Interviewer: The target is a BACON domain-containing protein from Bacteroides, possibly just one domain of it: MTVAPSSLNFTSAADNTGKTITATTKESAVSASSTETWCKTSVSGKVVTVKVIENSGASARTATVNISTASEFGSVKVTQEGTTI

The starting binder is a nanobody: QVQLQESGGGLVQAGGSLRLSCAASGRTDSLHVMGWFRQAPGKEREFVAAININVGETKYVDSVKGRFTISRDNSKNTVYLEMNSLKPEDTAVYYCGAVALNGTFTGRVGSMNYWGQGTQVTVSS

In silico complex, binder last:
């Protein structure tokens, strides 16, 4: 399996449209999860959509989106910027 | 770079148990998956078990399901393989392997970015 892109970057604002990750695999299905509650995932076919809630904190925050199949593991790093005063 | 060090191998009677350990050192924050492969004499190295060290999701080869358990201790950068109900056919050199964050685990030898030196497990009848 390959996943693309290997990282996603978001501004501090919420992103309810989301950004996508495409998994290329011979397996019939993919699943996704996020290490952080502010970083939300959904799956349609082999495309993972990543949405984020607003980061009201001053510091950037990171999450990992884990993508798996019956036999495979992949991951994507997600960074969301903090709010500048 | 990442270094992997296996321990816990040895000689055990059939039906017995062993616990293997694999300690990772170096750039361990760059790892995604850790796992175990084994190679019996005259055979290809085969997948045994793997764990996604970020979320704890596991995968096993069918021949060890219900007998072997892979687990992690992220505070020690270590994974364990608890092997129960051991059979003579489990006799092999057991290798720890790891996949970097930008890599993908596929269950194939070629998907692993790092390898340990191996530890011998011998199960006597």
């Amino acid at each position: 399996m390959t996943v693309a892109p290997s990282s996603l970057n978001f501004t501090s604002a919420a992103d309810n449209t989301g950004k996508t990750i495409t998994a290329t695999t011979k397996e019939s299905a993919v699943s996704a999860s996020s290490t952080e509650t502010w970083c939300k995932t959904s799956v349609s076919g082999k495309v993972v959509t990543v949405k984020v809630i607003e980061n009201s904190g001053a510091s950037a925050r990171t999450a990992t989106v884990n993508i798996s199949t019956a036999s495979e593991f992949g991951s994507v790093k997600v960074t969301q910027e903090g709010t500048t005063i | 770079q990442v270094q992997l060090q296996e321990s816990g191998g040895g000689l055990v009677q059939a039906g017995g148990s062993l616990r293997l350990s694999c300690a990772a050192s170096g750039r361990t924050d760059s790892l995604h998956v850790m796992g175990w492969f084994r190679q019996a004499p005259g055979k290809e190295r085969e997948f045994v078990a793997a764990i996604n060290i970020n979320v704890g999701e596991t995968k096993y080869v069918d021949s060890v399901k219900g007998r072997f358990t892979i687990s992690r201790d992220n505070s020690k950068n270590t994974v364990y393989l608890e092997m129960n109900s051991l059979k003579p056919e489990d006799t092999a050199v057991y290798y720890c392997g790891a996949v970097a964050l930008n890599g993908t685990f596929t269950g194939r030898v070629g998907s692993m970015n790092y390898w340990g030196q191996g530890t011998q497990v011998t199960v006597s009848s």

With residues numbered sequentially along each chain, how does it sit?

Designer: All structures and binding outcomes here are computational predictions, not measurements. The nanobody gathers around target Phe73, packing against it with His32 and Val33 from CDR1, Asn52, Glu57 and Lys59 from CDR2, and Phe105 from CDR3. Hydrogen bonds link the binder to target Asn66, Ser68 and the backbone of Thr69, Ala70 and Phe73, and another joins the binder's Leu101 backbone to target Ser75. Binder Arg108 lies near a like charge, target Lys26.

Interviewer: The first round is Thr104→Trp + Thr106→Met. What happens?

Designer: It ranks lower. In CDR3, Thr104 rests on target Met1, while Thr106 only grazes the target. The variant has no reliable pose. Added bulk may be the trouble, but the two swaps can't be separated.

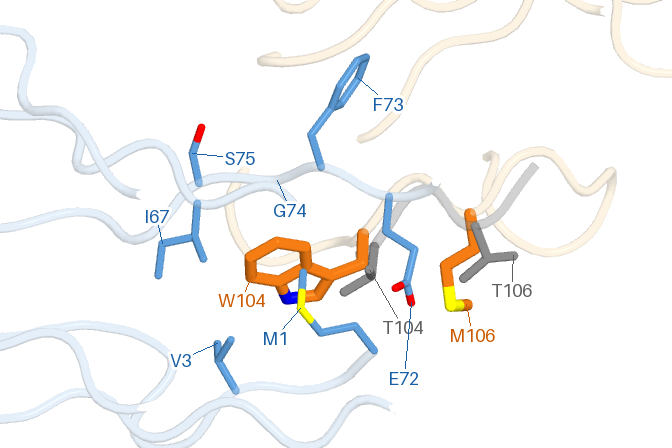
Thr104→Trp + Thr106→Met near target Met1, Glu72 and Phe73, with old side chains gray, new ones orange and target residues blue. Only one of the repeated predictions is pictured each time, with dashes for its possible hydrogen bonds; some don't hold up in repeat predictions, and the text doesn't count them.

Interviewer: What about Gly103→Pro + Phe105→Tyr?

Designer: The modelled interaction gets much weaker. Gly103 skims target Phe73, and Phe105 both packs against it and shares a backbone hydrogen bond with it. No dependable placement emerges afterward. Proline could restrict the loop, or tyrosine's hydroxyl could be awkward to bury.

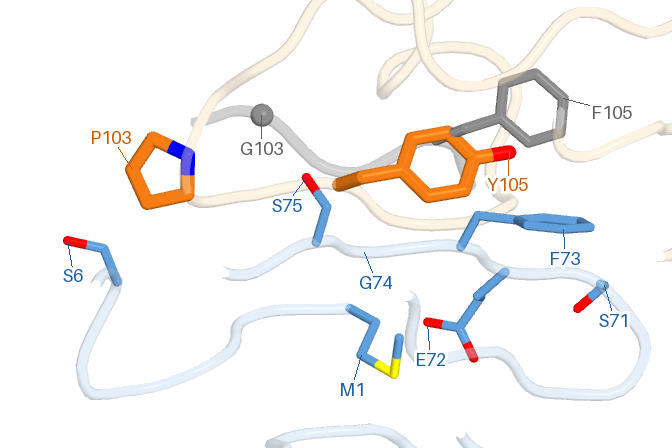
Gly103→Pro + Phe105→Tyr beside target Glu72, Phe73 and Gly74.

Interviewer: And Thr104→Phe alone?

Designer: That is predicted to diminish binding. Threonine's contact with target Met1 gives way to an uncertain pose. Together with the tryptophan variant, this suggests that aromatic rings fit poorly here.

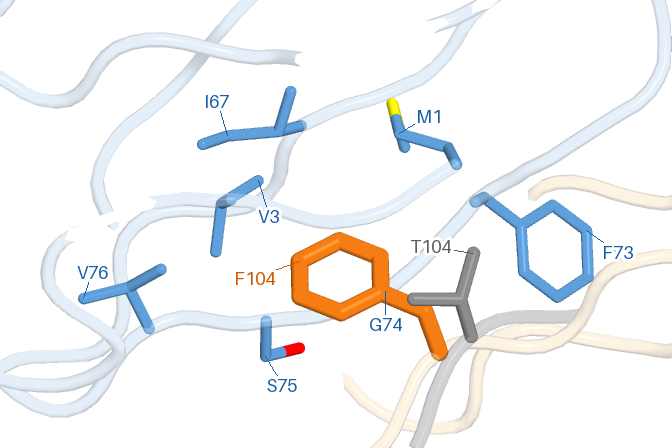
Thr104→Phe near target Met1, Val3 and Phe73.

Interviewer: In CDR1, how does His32→Asn fare?

Designer: It ranks lower, and its position on the target is unclear. Histidine lies along target Phe73, Gly74 and Ser75. The smaller asparagine probably can't cover that strand as a flat ring does.

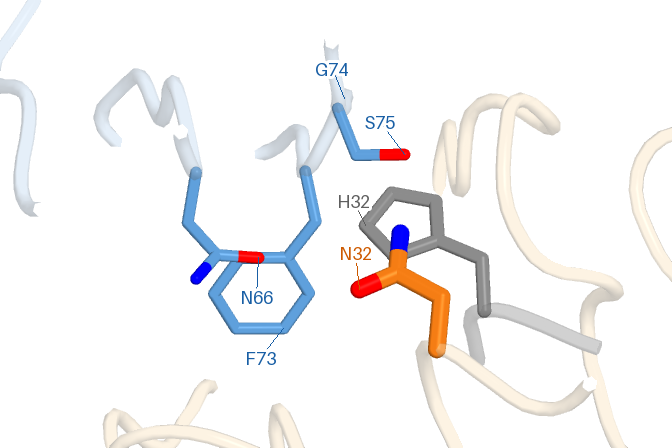
His32→Asn beside target Asn66, Phe73, Gly74 and Ser75.

Interviewer: What does Lys59→Tyr do in CDR2?

Designer: It is predicted to diminish binding sharply. Lysine runs along target Ala70 through Phe73 and hydrogen-bonds to the backbone of Thr69 and Ala70. The variant finds no convincing pose, perhaps because a rigid ring can't reproduce the fit of a flexible chain tipped with an amine.

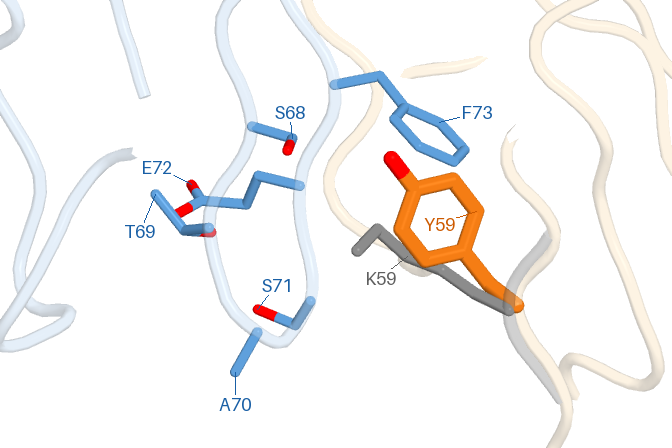
Lys59→Tyr, laid onto the earlier pose, beside target Ser68 through Phe73.

Interviewer: How about Ala50→Trp + Leu101→His?

Designer: The pair ranks far lower and can't be placed reliably. Ala50 in CDR2 just brushes target Phe73, while Leu101 in CDR3 bonds to target Ser75 through its backbone. Tryptophan may crowd the space around Phe73, though histidine could also contribute.

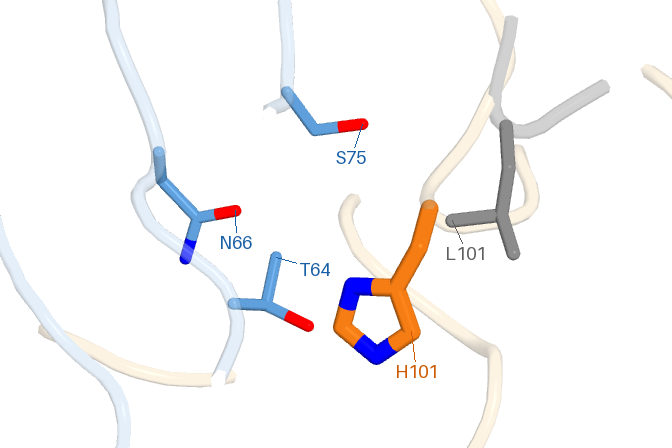
Leu101→His, one swap of the pair, near target Thr64, Asn66 and Ser75.

Interviewer: And Val33→Pro?

Designer: The modelled interaction gets weaker. Valine packs against target Phe73, whereas the proline variant has no settled pose. Proline lacks a backbone NH and restricts the chain, so it may distort this end of CDR1.

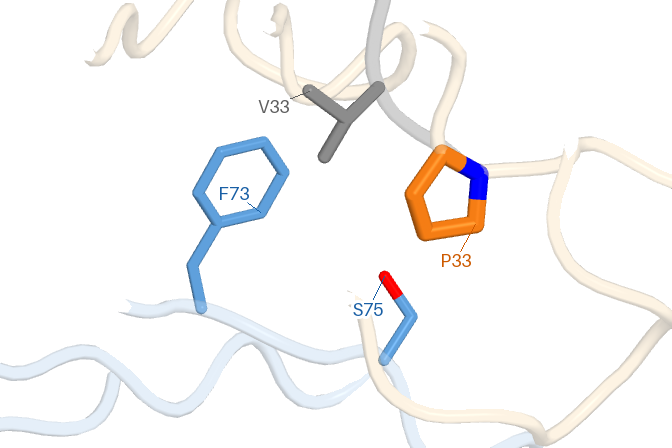
Val33→Pro near target Phe73 and Ser75.

Interviewer: What comes of Ile51→Arg + Phe105→Ile?

Designer: It ranks much lower, with no trustworthy placement. Ile51 in CDR2 hardly reaches target Phe73, but Phe105 sits against it. Losing that ring could be costly, as could putting a charge where isoleucine probably supports the nanobody's fold.

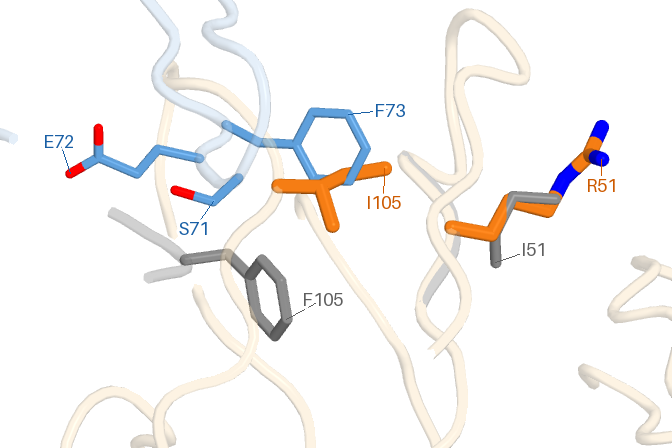
Ile51→Arg + Phe105→Ile, laid onto the earlier pose, near target Ser71, Glu72 and Phe73.

Interviewer: What about Glu57→Leu?

Designer: That swap is predicted to diminish binding greatly. This CDR2 glutamate packs on target Phe73 and hydrogen-bonds to target Ser68. Leucine's side chain can't accept that bond, which may be why the pose becomes uncertain.

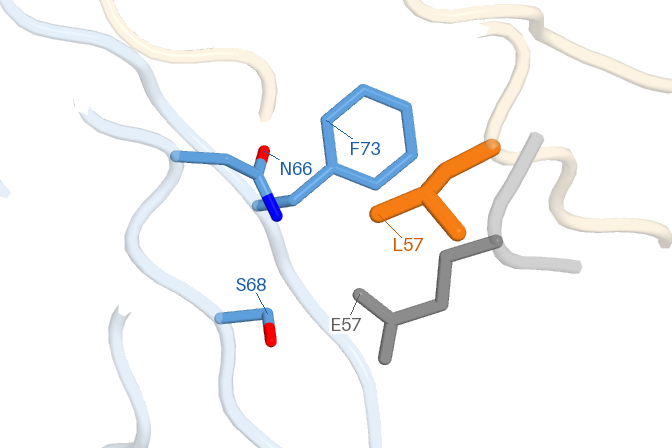
Glu57→Leu beside target Asn66, Ser68 and Phe73.

Interviewer: How does His32→Tyr do?

Designer: It ranks higher and becomes the working design. Tyrosine keeps the packing along target Phe73, Gly74 and Ser75 and adds a hydrogen bond to the Phe73 backbone. Binder Lys59 also gains a bond to target Ser68. A longer ring with a polar tip seems to suit this strand, offering both cover and a partner for its backbone.

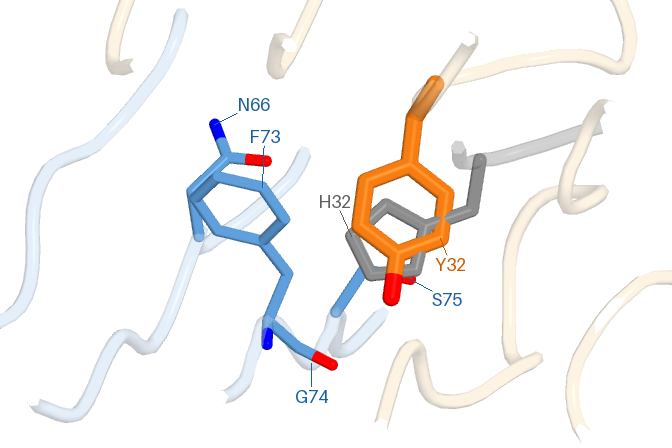
His32→Tyr beside target Asn66, Phe73, Gly74 and Ser75.

Interviewer: From there, Tyr32→Asn + Val55→Phe?

Designer: The modelled interaction gets far weaker, and no clear pose remains. The pair removes the ring that packs and bonds at target Phe73, and enlarges a CDR2 valine that skims target Ser33 and Asn66. Asparagine already fared poorly alone, but phenylalanine's share is unknown.

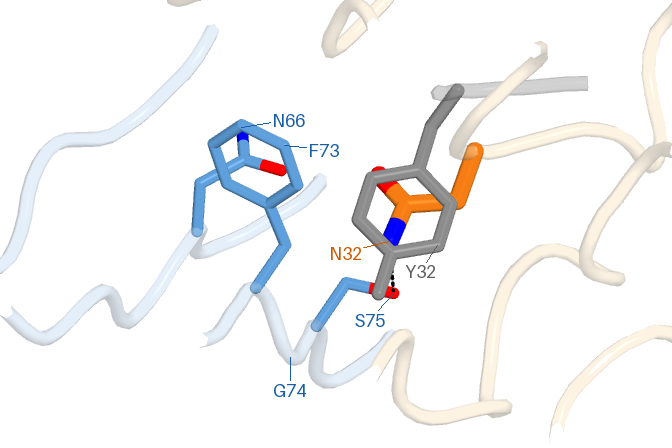
Tyr32→Asn, one swap of the pair, beside target Asn66, Phe73, Gly74 and Ser75.

Interviewer: And Asp29→Ser + Thr104→Ile?

Designer: Together they are predicted to boost binding, and both join the working design. Position 29 in CDR1 makes no consistent target contact either way. Ile104 keeps the contact with target Met1 and also reaches Val3. A branched, nonpolar chain plausibly suits those hydrophobic residues without a ring's bulk, although serine could help indirectly.

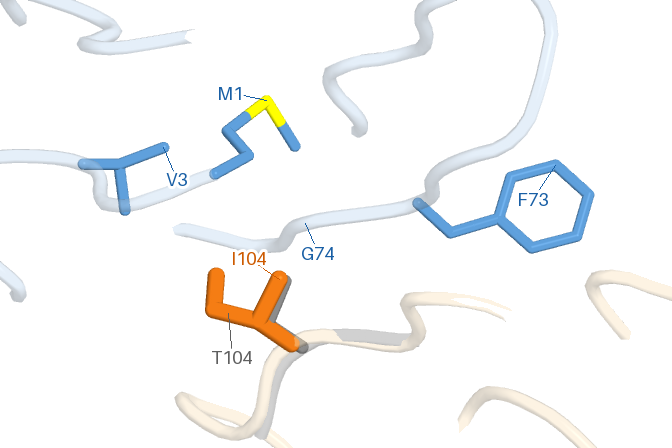
Thr104→Ile, one swap of the pair, near target Met1, Val3 and Phe73.

Interviewer: What happens with Asn54→Leu + Asn102→Thr?

Designer: This ranks higher, so both swaps carry forward. In CDR2, Asn54 only brushes the target, whereas leucine settles onto target Thr35 and Thr64, whose methyl groups offer some nonpolar surface. In CDR3, position 102 trades a backbone hydrogen bond to target Ser75 for packing against it. Either contact could account for the gain.

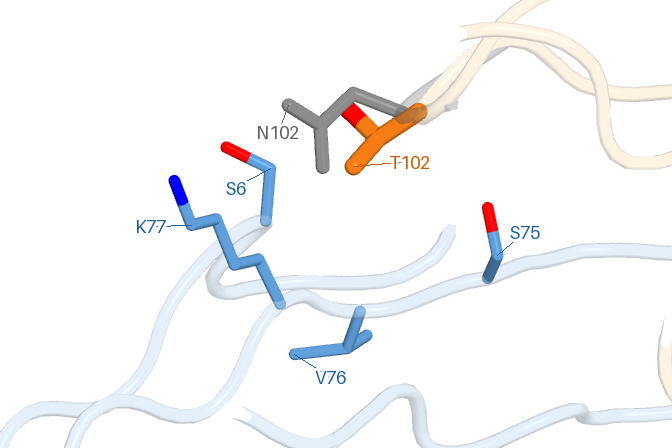
Asn102→Thr, one swap of the pair, near target Ser75, Val76 and Lys77.

Interviewer: How about Thr102→Gly + Ile104→Gln?

Designer: It ranks far below the working design. Glycine makes a backbone bond to target Ser75 but loses the packing, and glutamine only grazes target Met1, Val3 and their neighbours. Binder Tyr32 and Asn52 also lose their bonds to target Phe73 and Asn66, respectively. Looser CDR3 packing may unsettle the wider interface.

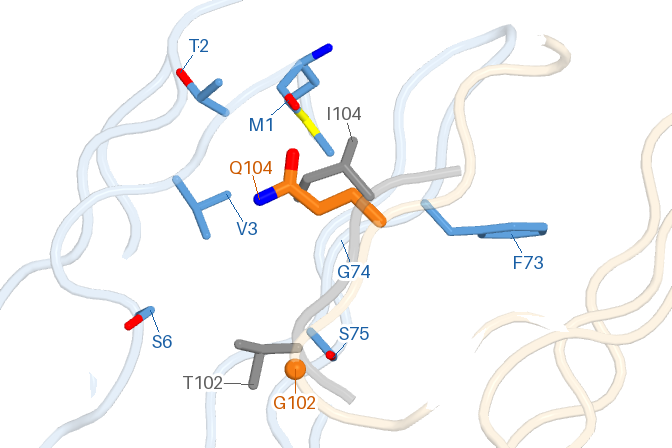
Thr102→Gly + Ile104→Gln near target Met1, Val3, Phe73 and Ser75.

Interviewer: And Glu57→Arg + Lys59→Arg?

Designer: The modelled interaction gets much weaker. Both original residues hydrogen-bond to target Ser68 and pack on Phe73, and lysine also bonds to the Thr69 backbone. The variant can't be positioned with confidence. Two bulky, positive side chains so close together may disrupt that polar network.

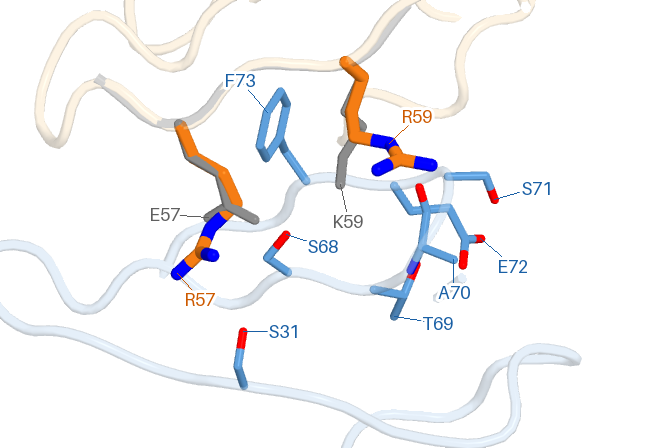
Glu57→Arg + Lys59→Arg, laid onto the earlier pose, beside target Ser68 through Phe73.

Interviewer: What does Ile51→Tyr + Leu101→Phe give?

Designer: A much lower ranking. Phe101 packs on target Ser75, which leucine by now only skims, while position 51 loses its faint contact with target Phe73. Binder Thr102 stops packing on Ser75, and Lys59 loses its bond to target Ser68. The new contact may displace an existing one, though tyrosine could also disturb CDR2.

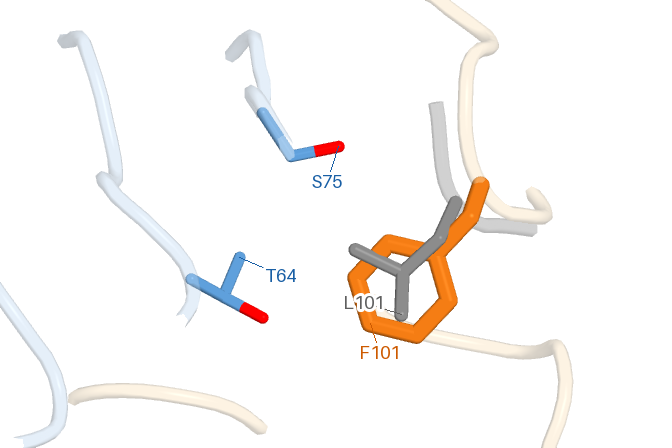
Leu101→Phe, one swap of the pair, near target Thr64 and Ser75.

Interviewer: How does Thr102→Ser + Phe105→Leu fare?

Designer: The pair is predicted to diminish binding steeply and leaves the pose unresolved. It removes a methyl group from the residue against target Ser75 and the ring against target Phe73. Every replacement of Phe105 has fared badly, but always alongside another swap.

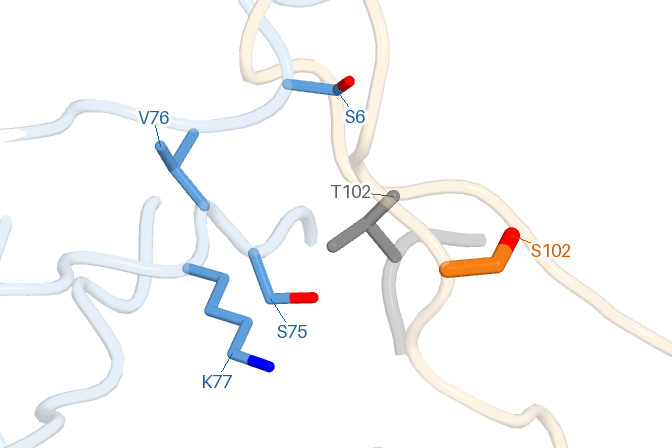
Thr102→Ser, one swap of the pair, laid onto the earlier pose near target Ser75, Val76 and Lys77.

Interviewer: And Val55→Ile?

Designer: It ranks about the same, so valine stays. In the working design valine now packs on target Asn66, and isoleucine does likewise, while binder Lys59 loses its bond to target Ser68. The extra carbon seems to add little.

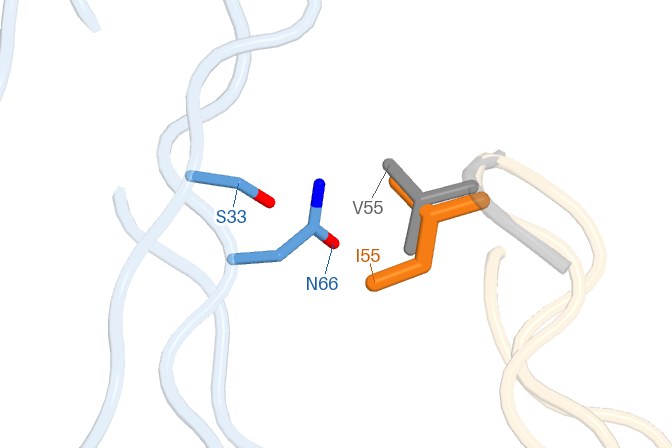
Val55→Ile near target Ser33 and Asn66.

Interviewer: What about Leu54→Gly + Thr102→Ala?

Designer: The modelled interaction gets far weaker. Glycine gives up the contact with target Thr35 and Thr64, and alanine exchanges packing on target Ser75 for a backbone bond. Binder Tyr32 shifts its hydrogen bond from target Phe73 to Asn66. Binder Gly103 gains a backbone bond to target Ser75 and Ile104 reaches target Gly74, but these apparently don't make up for the losses.

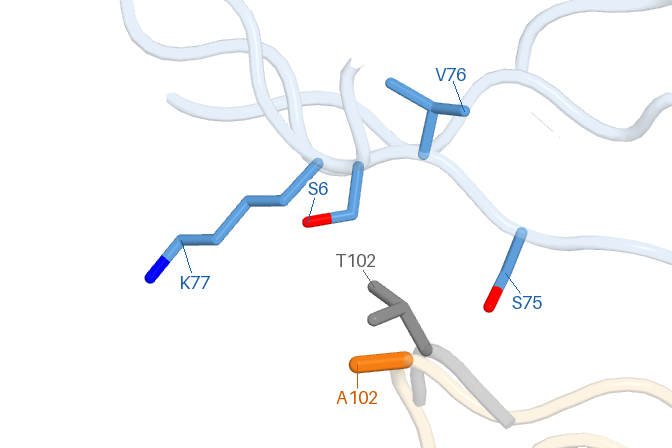
Thr102→Ala, one swap of the pair, near target Ser75, Val76 and Lys77.

Interviewer: Which design comes out best overall?

Designer: The one carrying Asp29→Ser + His32→Tyr + Asn54→Leu + Asn102→Thr + Thr104→Ile. It ranks far higher than the start, and its interface is predicted with confidence.

Its sequence is: QVQLQESGGGLVQAGGSLRLSCAASGRTSSLYVMGWFRQAPGKEREFVAAINILVGETKYVDSVKGRFTISRDNSKNTVYLEMNSLKPEDTAVYYCGAVALTGIFTGRVGSMNYWGQGTQVTVSS

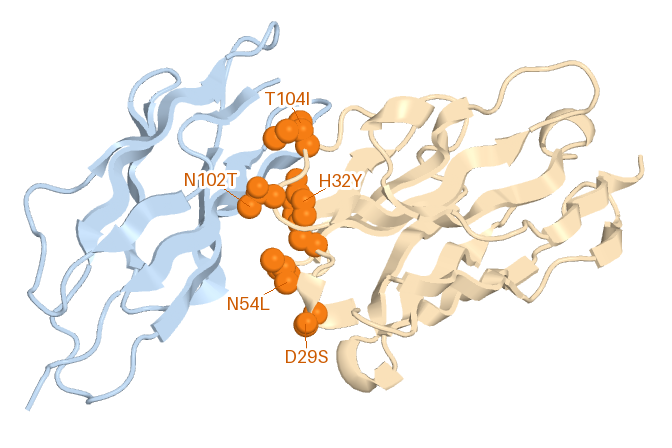
The whole final complex, with the target pale blue, the binder pale orange and side chains that differ from the start as orange spheres.

Interviewer: So what does this target want from a binder?

Designer: The predictions favor surrounding target Phe73 with binder Tyr32, Val33, Asn52, Glu57, Lys59 and Phe105. Position 32 does best with a hydroxyl-bearing ring, which in the best design bonds to the backbone of target Phe73 and Gly74. Polar side chains belong at 52, 57 and 59, meeting target Asn66, Ser68 and the Thr69 backbone, and Phe105 appears worth keeping.

Around that centre, they favor moderate packing side chains: Leu54 on target Thr35 and Thr64, valine or isoleucine at 55 on Asn66, Thr102 on Ser75, and Ile104 on Met1 and Val3. The evidence for Leu54, Thr102 and Ile104 comes from paired swaps.

They disfavor asparagine at 32, proline at 33, leucine at 57, tyrosine at 59 and aromatic rings at 104. Less certainly, they argue against enlarging 50, 51 or 101, and against trimming 54 or 102, even where a backbone hydrogen bond appears in return.